# A nanobody against Binder of sperm protein homolog 1-like

The starting design is a 116-residue nanobody that sits against an aromatic, arginine-rich surface of Binder of sperm protein homolog 1-like, from placental mammals.

Target sequence: MAWHWGLLLAWVCLLHSAVALLEEETITHFPEIRDGECVFPFYYKNGTHYDCIKGKAKHKWCSLNETYKGYWKYCAREDFASCVFPFWYRRLIYWECTDDGNAFGRKWCSLTQNFNKDRVWKYC

Starting design: QLQLVESGGGLVQAGGSLRLSCTASGSTDIIGWFRQGPGKEREFVAYIDTDDGSTYYADSVKGRFTISRDNAKNTLYLQMNSLKSEDTAVYYCAAEDRYEPGNTVWGKGTRVTVSS

A model of the two together, with the target as the first chain:
Amino acid sequence: MAWHWGLLLAWVCLLHSAVALLEEETITHFPEIRDGECVFPFYYKNGTHYDCIKGKAKHKWCSLNETYKGYWKYCAREDFASCVFPFWYRRLIYWECTDDGNAFGRKWCSLTQNFNKDRVWKYC
Amino acid sequence: QLQLVESGGGLVQAGGSLRLSCTASGSTDIIGWFRQGPGKEREFVAYIDTDDGSTYYADSVKGRFTISRDNAKNTLYLQMNSLKSEDTAVYYCAAEDRYEPGNTVWGKGTRVTVSS
């Protein structure tokens, strides 16, 4: 009778400990996975950034907050900034990528509605 | 401000070869060569994307000209083989302005004369 009760308590304790250990390991592994969405623009160190940046990092990355607070992720293909249409450049408004003024014929677009002010762009 | 300096132009016999150089004062992403023949408009020759090394050529020079880059020296090369009299031109190094893609930066040019 007493040894059966001691064995039942040992089994219940072992089960609770195993579940706790599994939950703790799962929580530890999951919290280490980077998640969230890039915020553009974001402020970091020495400026405002309208796309993923590399700096001294191994790959291009983005902030998960408007002001960088230590939360970030590496950029996947879908995390990079997109063209903003329409955009204002010199005296014209563009509804698509343009090679205007580019002798190489390389098409580009603005990352803001006002390129004349913000001067941020990407190739198309 | 980015500056581009060409060298290596000169007189060469038809069928011969010549190598042009362009030294950039700063980092470039898209850099290449244009040329302007006597009485003609400036035309594209070749460019290289310095990020991935991709090269692009005008049809008139494919198979005869090779563009390459020495990243350590920040120098662009144009190897011109099987030269023809129609290749006679002033050759210009050109690069995209990193901050305004609608603004192309130009060198002063180097003259190539192909004699028959």

All structures and binding effects described here come from computational prediction, not laboratory measurement. Numbering is sequential along each chain rather than by an antibody scheme.

The binder's I30, F34, Y47, E96, T104 and W106 gather around target A103 and F104, while its D49 pairs with target R106. In the third binding loop, binder E100 forms salt bridges with target R90 and R119, and binder P101 rests against target W108, F115 and W121. This design is the current lead at the outset.

## Y47→F, P101→A and N103→E

Carrying these changes, the binder is predicted to interact far more weakly than the current lead. Y47→F removes a hydroxyl near target F104 and R106, P101→A removes the ring lying among the target's aromatics, and N103→E adds charge near target G101. No reliable pose emerges, and the effects cannot be separated.

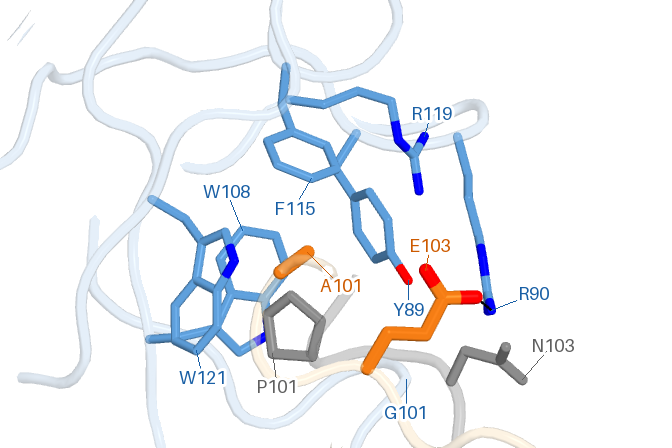
P101→A and N103→E near target G101, W108, F115 and W121, with old side chains gray, new ones orange and target residues blue. Throughout, dashed lines are the polar contacts of just the one model drawn; the discussion ignores those that don't recur across predictions.

## Y47→F, E100→Q and N103→K

For this combination, the computed verdict is strongly unfavorable. Glutamine keeps the size of binder E100 but lacks the charge that pairs with target R90 and R119. That is a plausible cause, although two other changes accompany it and the binder's placement is uncertain.

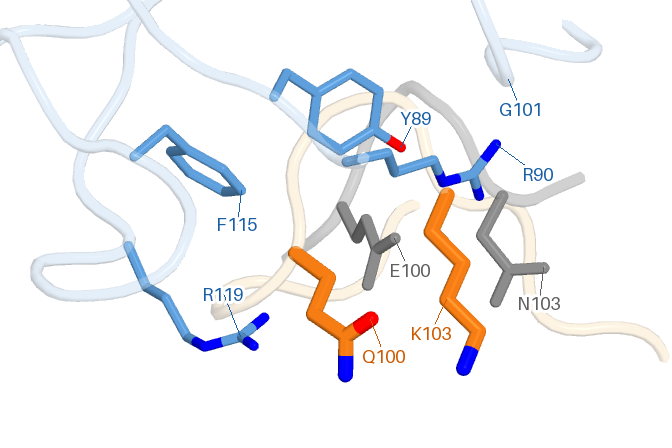
E100→Q and N103→K near target Y89, R90, G101 and R119.

## E100→Y, P101→G and N103→S

If you make these changes, predicted binding goes down. The loop gives up its acid at 100 and trades a rigid, well-packed proline for flexible glycine, while the replaced N103 only grazes the target. Either of the first two losses could matter, but there is no dependable pose to inspect.

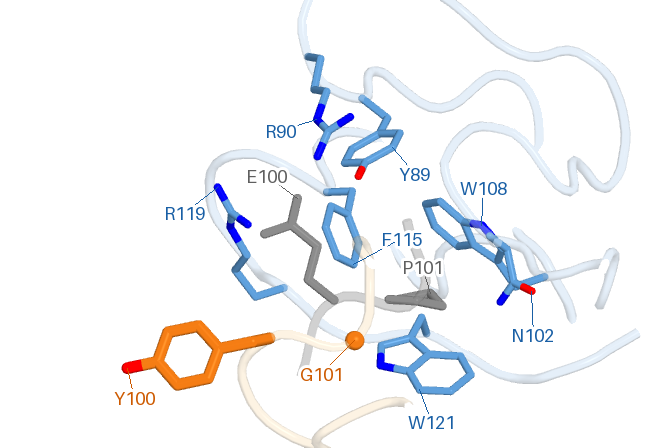
E100→Y and P101→G, laid onto the earlier pose, near target R90, W108, R119 and W121.

## E100→D

With E100→D, the modelled interaction is stronger than the current lead's. Aspartate keeps the salt bridges to target R90 and R119, the hydrogen bond to target Y89, and the packing against target Y89 and F115. The contacts therefore do not explain the gain; perhaps a shorter side chain holds the same charge with less flexibility. This design becomes the current lead.

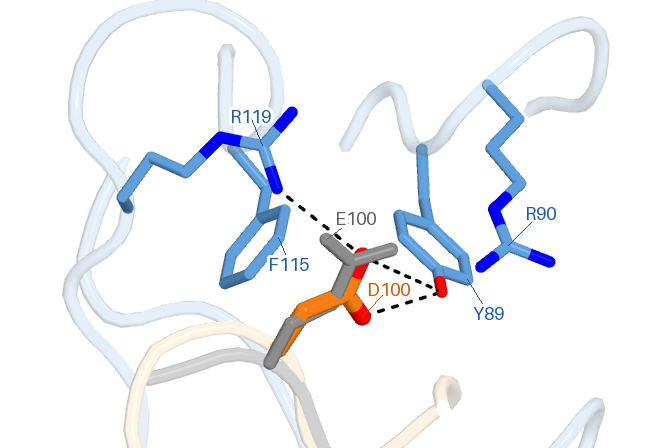
E100→D among target Y89, R90, F115 and R119.

## D49→N, Y99→R and D100→Y

The predicted verdict on this trio is heavily unfavorable. It removes the acids that pair with target R106, R90 and R119, and introduces a positive charge near R119. Poorer charge matching is a reasonable inference, though the complex cannot be modelled with confidence.

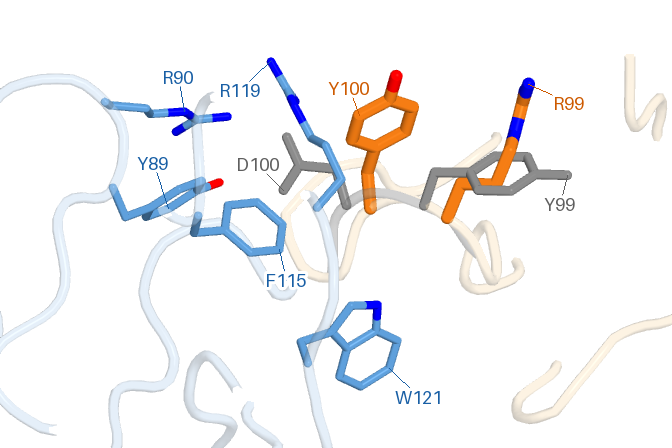
D100→Y and Y99→R near target R90, F115, R119 and W121.

## Y47→Q, R98→V and G102→S

Make these changes, and expected binding falls sharply. Binder Q47 still meets target F104, but binder V98 lacks the backbone hydrogen bond to target W121. Binder S102 bonds to target Y89 as binder D100 loses its hold there, suggesting competition for that tyrosine. Target R106 also switches partners, from binder D49 to D29 and E96. No single change can be blamed.

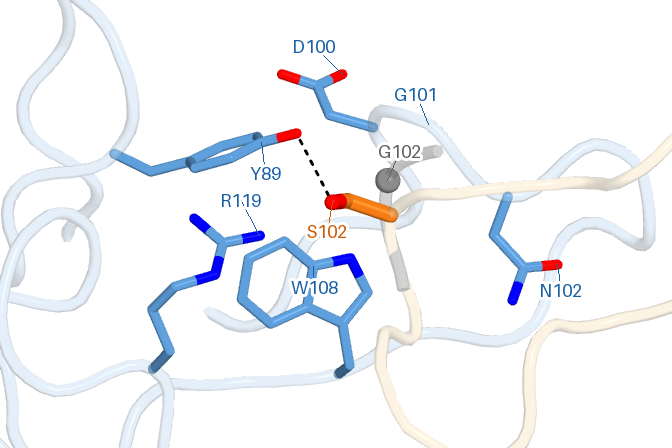
G102→S near target Y89, N102 and W108.

## Y99→S

Carrying Y99→S, the binder roughly matches the current lead in predicted strength. Both residues only brush target F115, R119 and W121, so the ring appears dispensable. Elsewhere, binder N103 gains a hydrogen bond to target R90, while binder T104 loses one to target A103. The lead is unchanged.

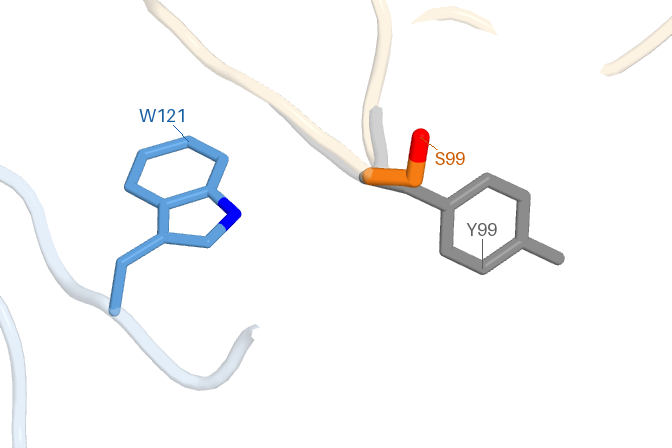
Y99→S beside target W121.

## D100→F

For D100→F, the modelled verdict is strongly unfavorable, and no trustworthy pose results. Phenylalanine might seem suited to target Y89 and F115, but it cannot replace aspartate's hydrogen bond or salt bridges. Charge seems to count for more here than aromatic company.

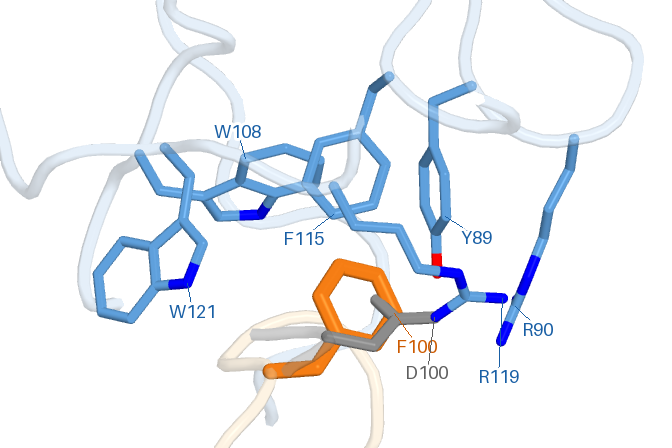
D100→F near target Y89, R90, F115 and R119.

## D100→V

If you make D100→V, computed binding drops steeply, again without a settled pose. Valine is close to aspartate in size, so excess bulk is an unlikely explanation. Like phenylalanine, it offers target R90 and R119 no countercharge.

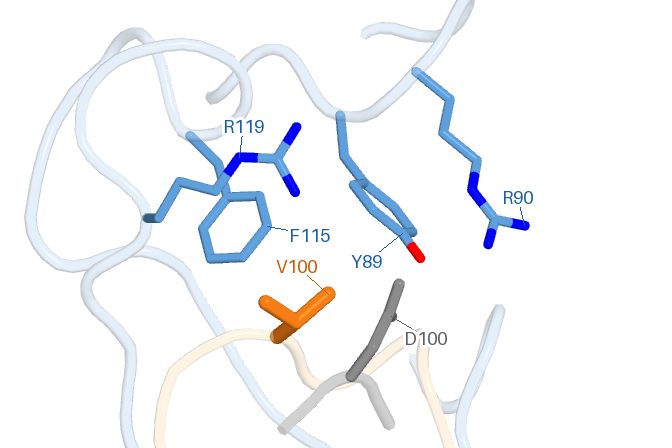
D100→V near target Y89, R90, F115 and R119.

## D51→L, A95→R and Y99→S

With these changes, the binder is predicted to hold the target more strongly than the current lead does. Binder D51 has no steady partner, whereas leucine lies against target Y44 and K45, whose ring and long carbon chain suit a nonpolar neighbor. Binder R95, like the alanine it replaces, only skims target F104, and binder S99 makes a backbone hydrogen bond to target R119.

Binder S27, D52 and R98 also gain contacts with target N46, G55 and T48, respectively, although binder D49 loses its salt bridge and E96 loses some contacts. The broader footprint may explain the gain, but no change earns the credit alone. All three pass into the new lead.

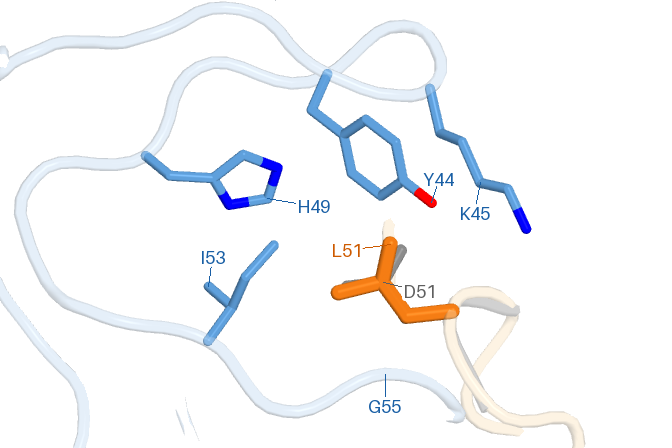
D51→L near target Y44, K45 and G55, with the old binder laid onto the new pose.

## R95→A, S99→Y and D100→S

Here the computed verdict is decidedly unfavorable. Two changes restore starting residues, while the third leaves a neutral hydroxyl in place of the acid facing target R90 and R119. The lost charge is the likeliest cause, though it is not isolated and the pose is unresolved.

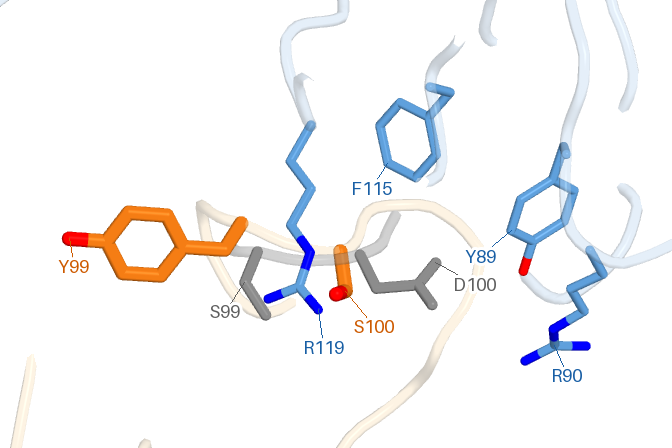
D100→S and S99→Y near target Y89, R90 and R119.

## D100→G

Make D100→G, and predicted binding goes far down. Glycine loses the salt bridges and the bond to target Y89, and scarcely reaches target F115 and W121. Binder R98 also stops packing against target W121, and binder S99 loses its bond to target R119. Contacts regained by binder E96 do not compensate. Aspartate may thus help seat the neighboring loop residues.

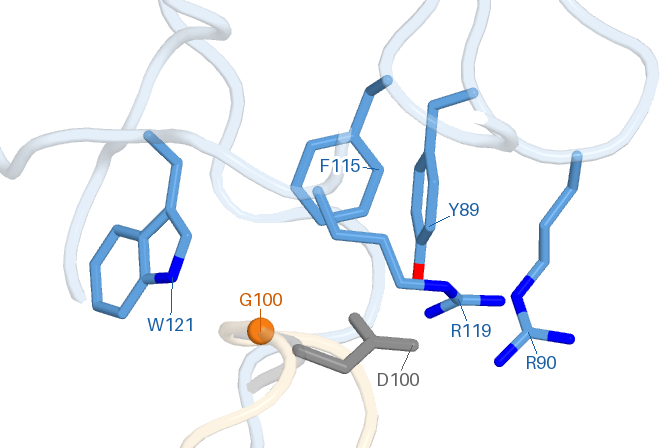
D100→G near target Y89, R90, R119 and W121.

## S27→Y, I30→V and T104→F

Carrying these changes, the binder forms a far weaker modelled interaction than the current lead. In the lead, binder S27 bonds to the backbone of target N46 and G47, and binder I30 and T104 touch target F104 and A103, respectively. Large rings at 27 and 104 may crowd these sites, but without a credible pose this remains conjecture.

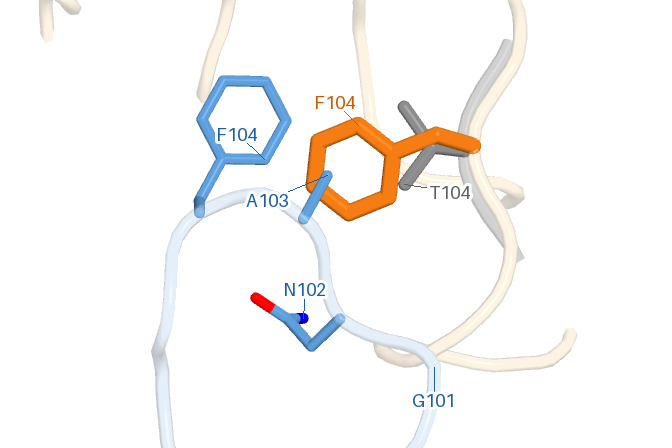
T104→F, laid onto the earlier pose, near target G101, N102, A103 and F104.

## A94→W

For A94→W, the predicted verdict is very unfavorable. The alanine has only glancing contact with target F104, yet that need not mean there is room to grow. Tryptophan may crowd the interface or disturb the base of the binder's loop; its placement is too uncertain to tell.

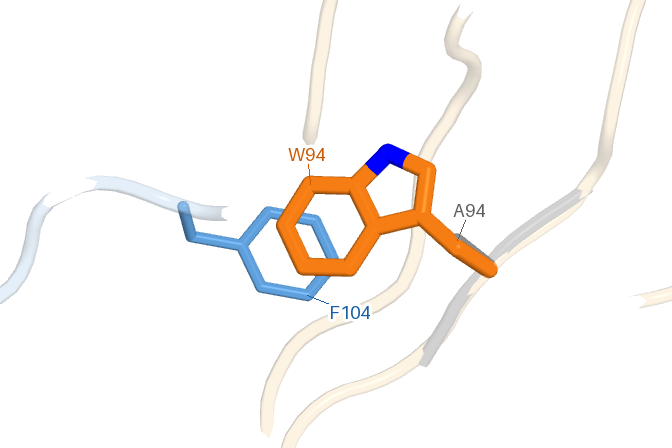
A94→W, laid onto the earlier pose, beside target F104.

## D100→N, P101→S and N103→E

If you make these changes, expected binding drops markedly. Binder N100 offers only a hydrogen bond to target R119. Binder S101 still touches target W108 and F115 but loses target W121 and the backbone bond to target N102. Binder E103 picks up target Y89 and a salt bridge to target R90, yet relocating the acid does not rescue this combination.

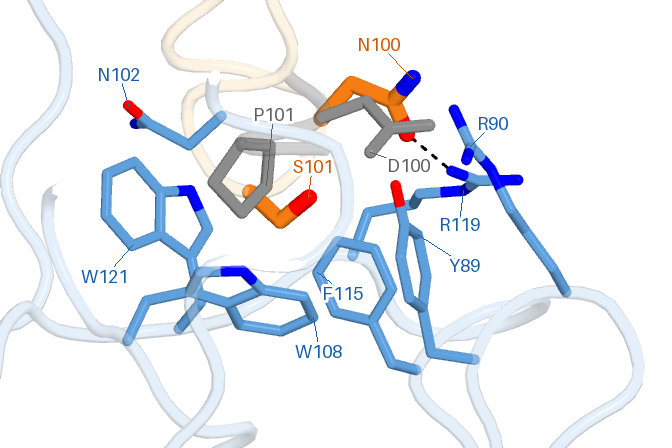
P101→S and D100→N near target R90, W108, R119 and W121.

## I30→R

With I30→R, the computed interaction is stronger than the current lead's. Arginine keeps the contact with target F104 and also lies against target R106, despite their like charges. Meanwhile, binder D29 gains a hydrogen bond and packing with target Y123, and binder E96 regains its bond to target N102. These additions may outweigh the repulsion, which nearby binder acids could soften. The change is kept.

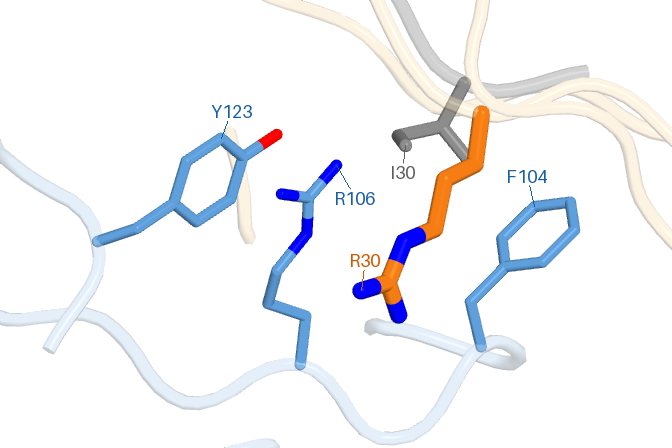
I30→R near target F104, R106 and Y123.

## The resulting design

The best design carries I30→R, D51→L, A95→R, Y99→S and E100→D. Its interface is confidently modelled, and its predicted binding is far better than the starting design's.

Final sequence: QLQLVESGGGLVQAGGSLRLSCTASGSTDRIGWFRQGPGKEREFVAYIDTLDGSTYYADSVKGRFTISRDNAKNTLYLQMNSLKSEDTAVYYCAREDRSDPGNTVWGKGTRVTVSS

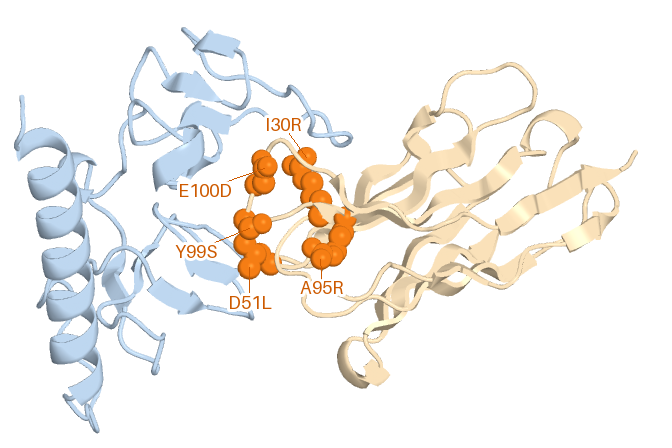
The final complex, with the target pale blue, the binder pale orange and changed side chains as orange spheres.

## What this target wants

Above all, the predictions favor an acid at binder position 100, preferably aspartate, facing target Y89, R90 and R119. Every design without it fares worse. Proline at 101 appears to suit target W108, F115 and W121, though it is never changed alone.

Around target A103, F104 and R106, the favored design keeps binder aromatics F34, Y47 and W106, small polar T104 and acidic E96, and prefers arginine to isoleucine at 30. Binder R98 bonds to target T48, H49 and W121, while nonpolar L51, favored as part of a combination, reaches target Y44 and K45. Serine suffices at binder position 99.

The predictions argue against neutral residues at binder position 100 and tryptophan at 94 and, less certainly, against replacing R98 or P101 or adding large rings at 27 and 104.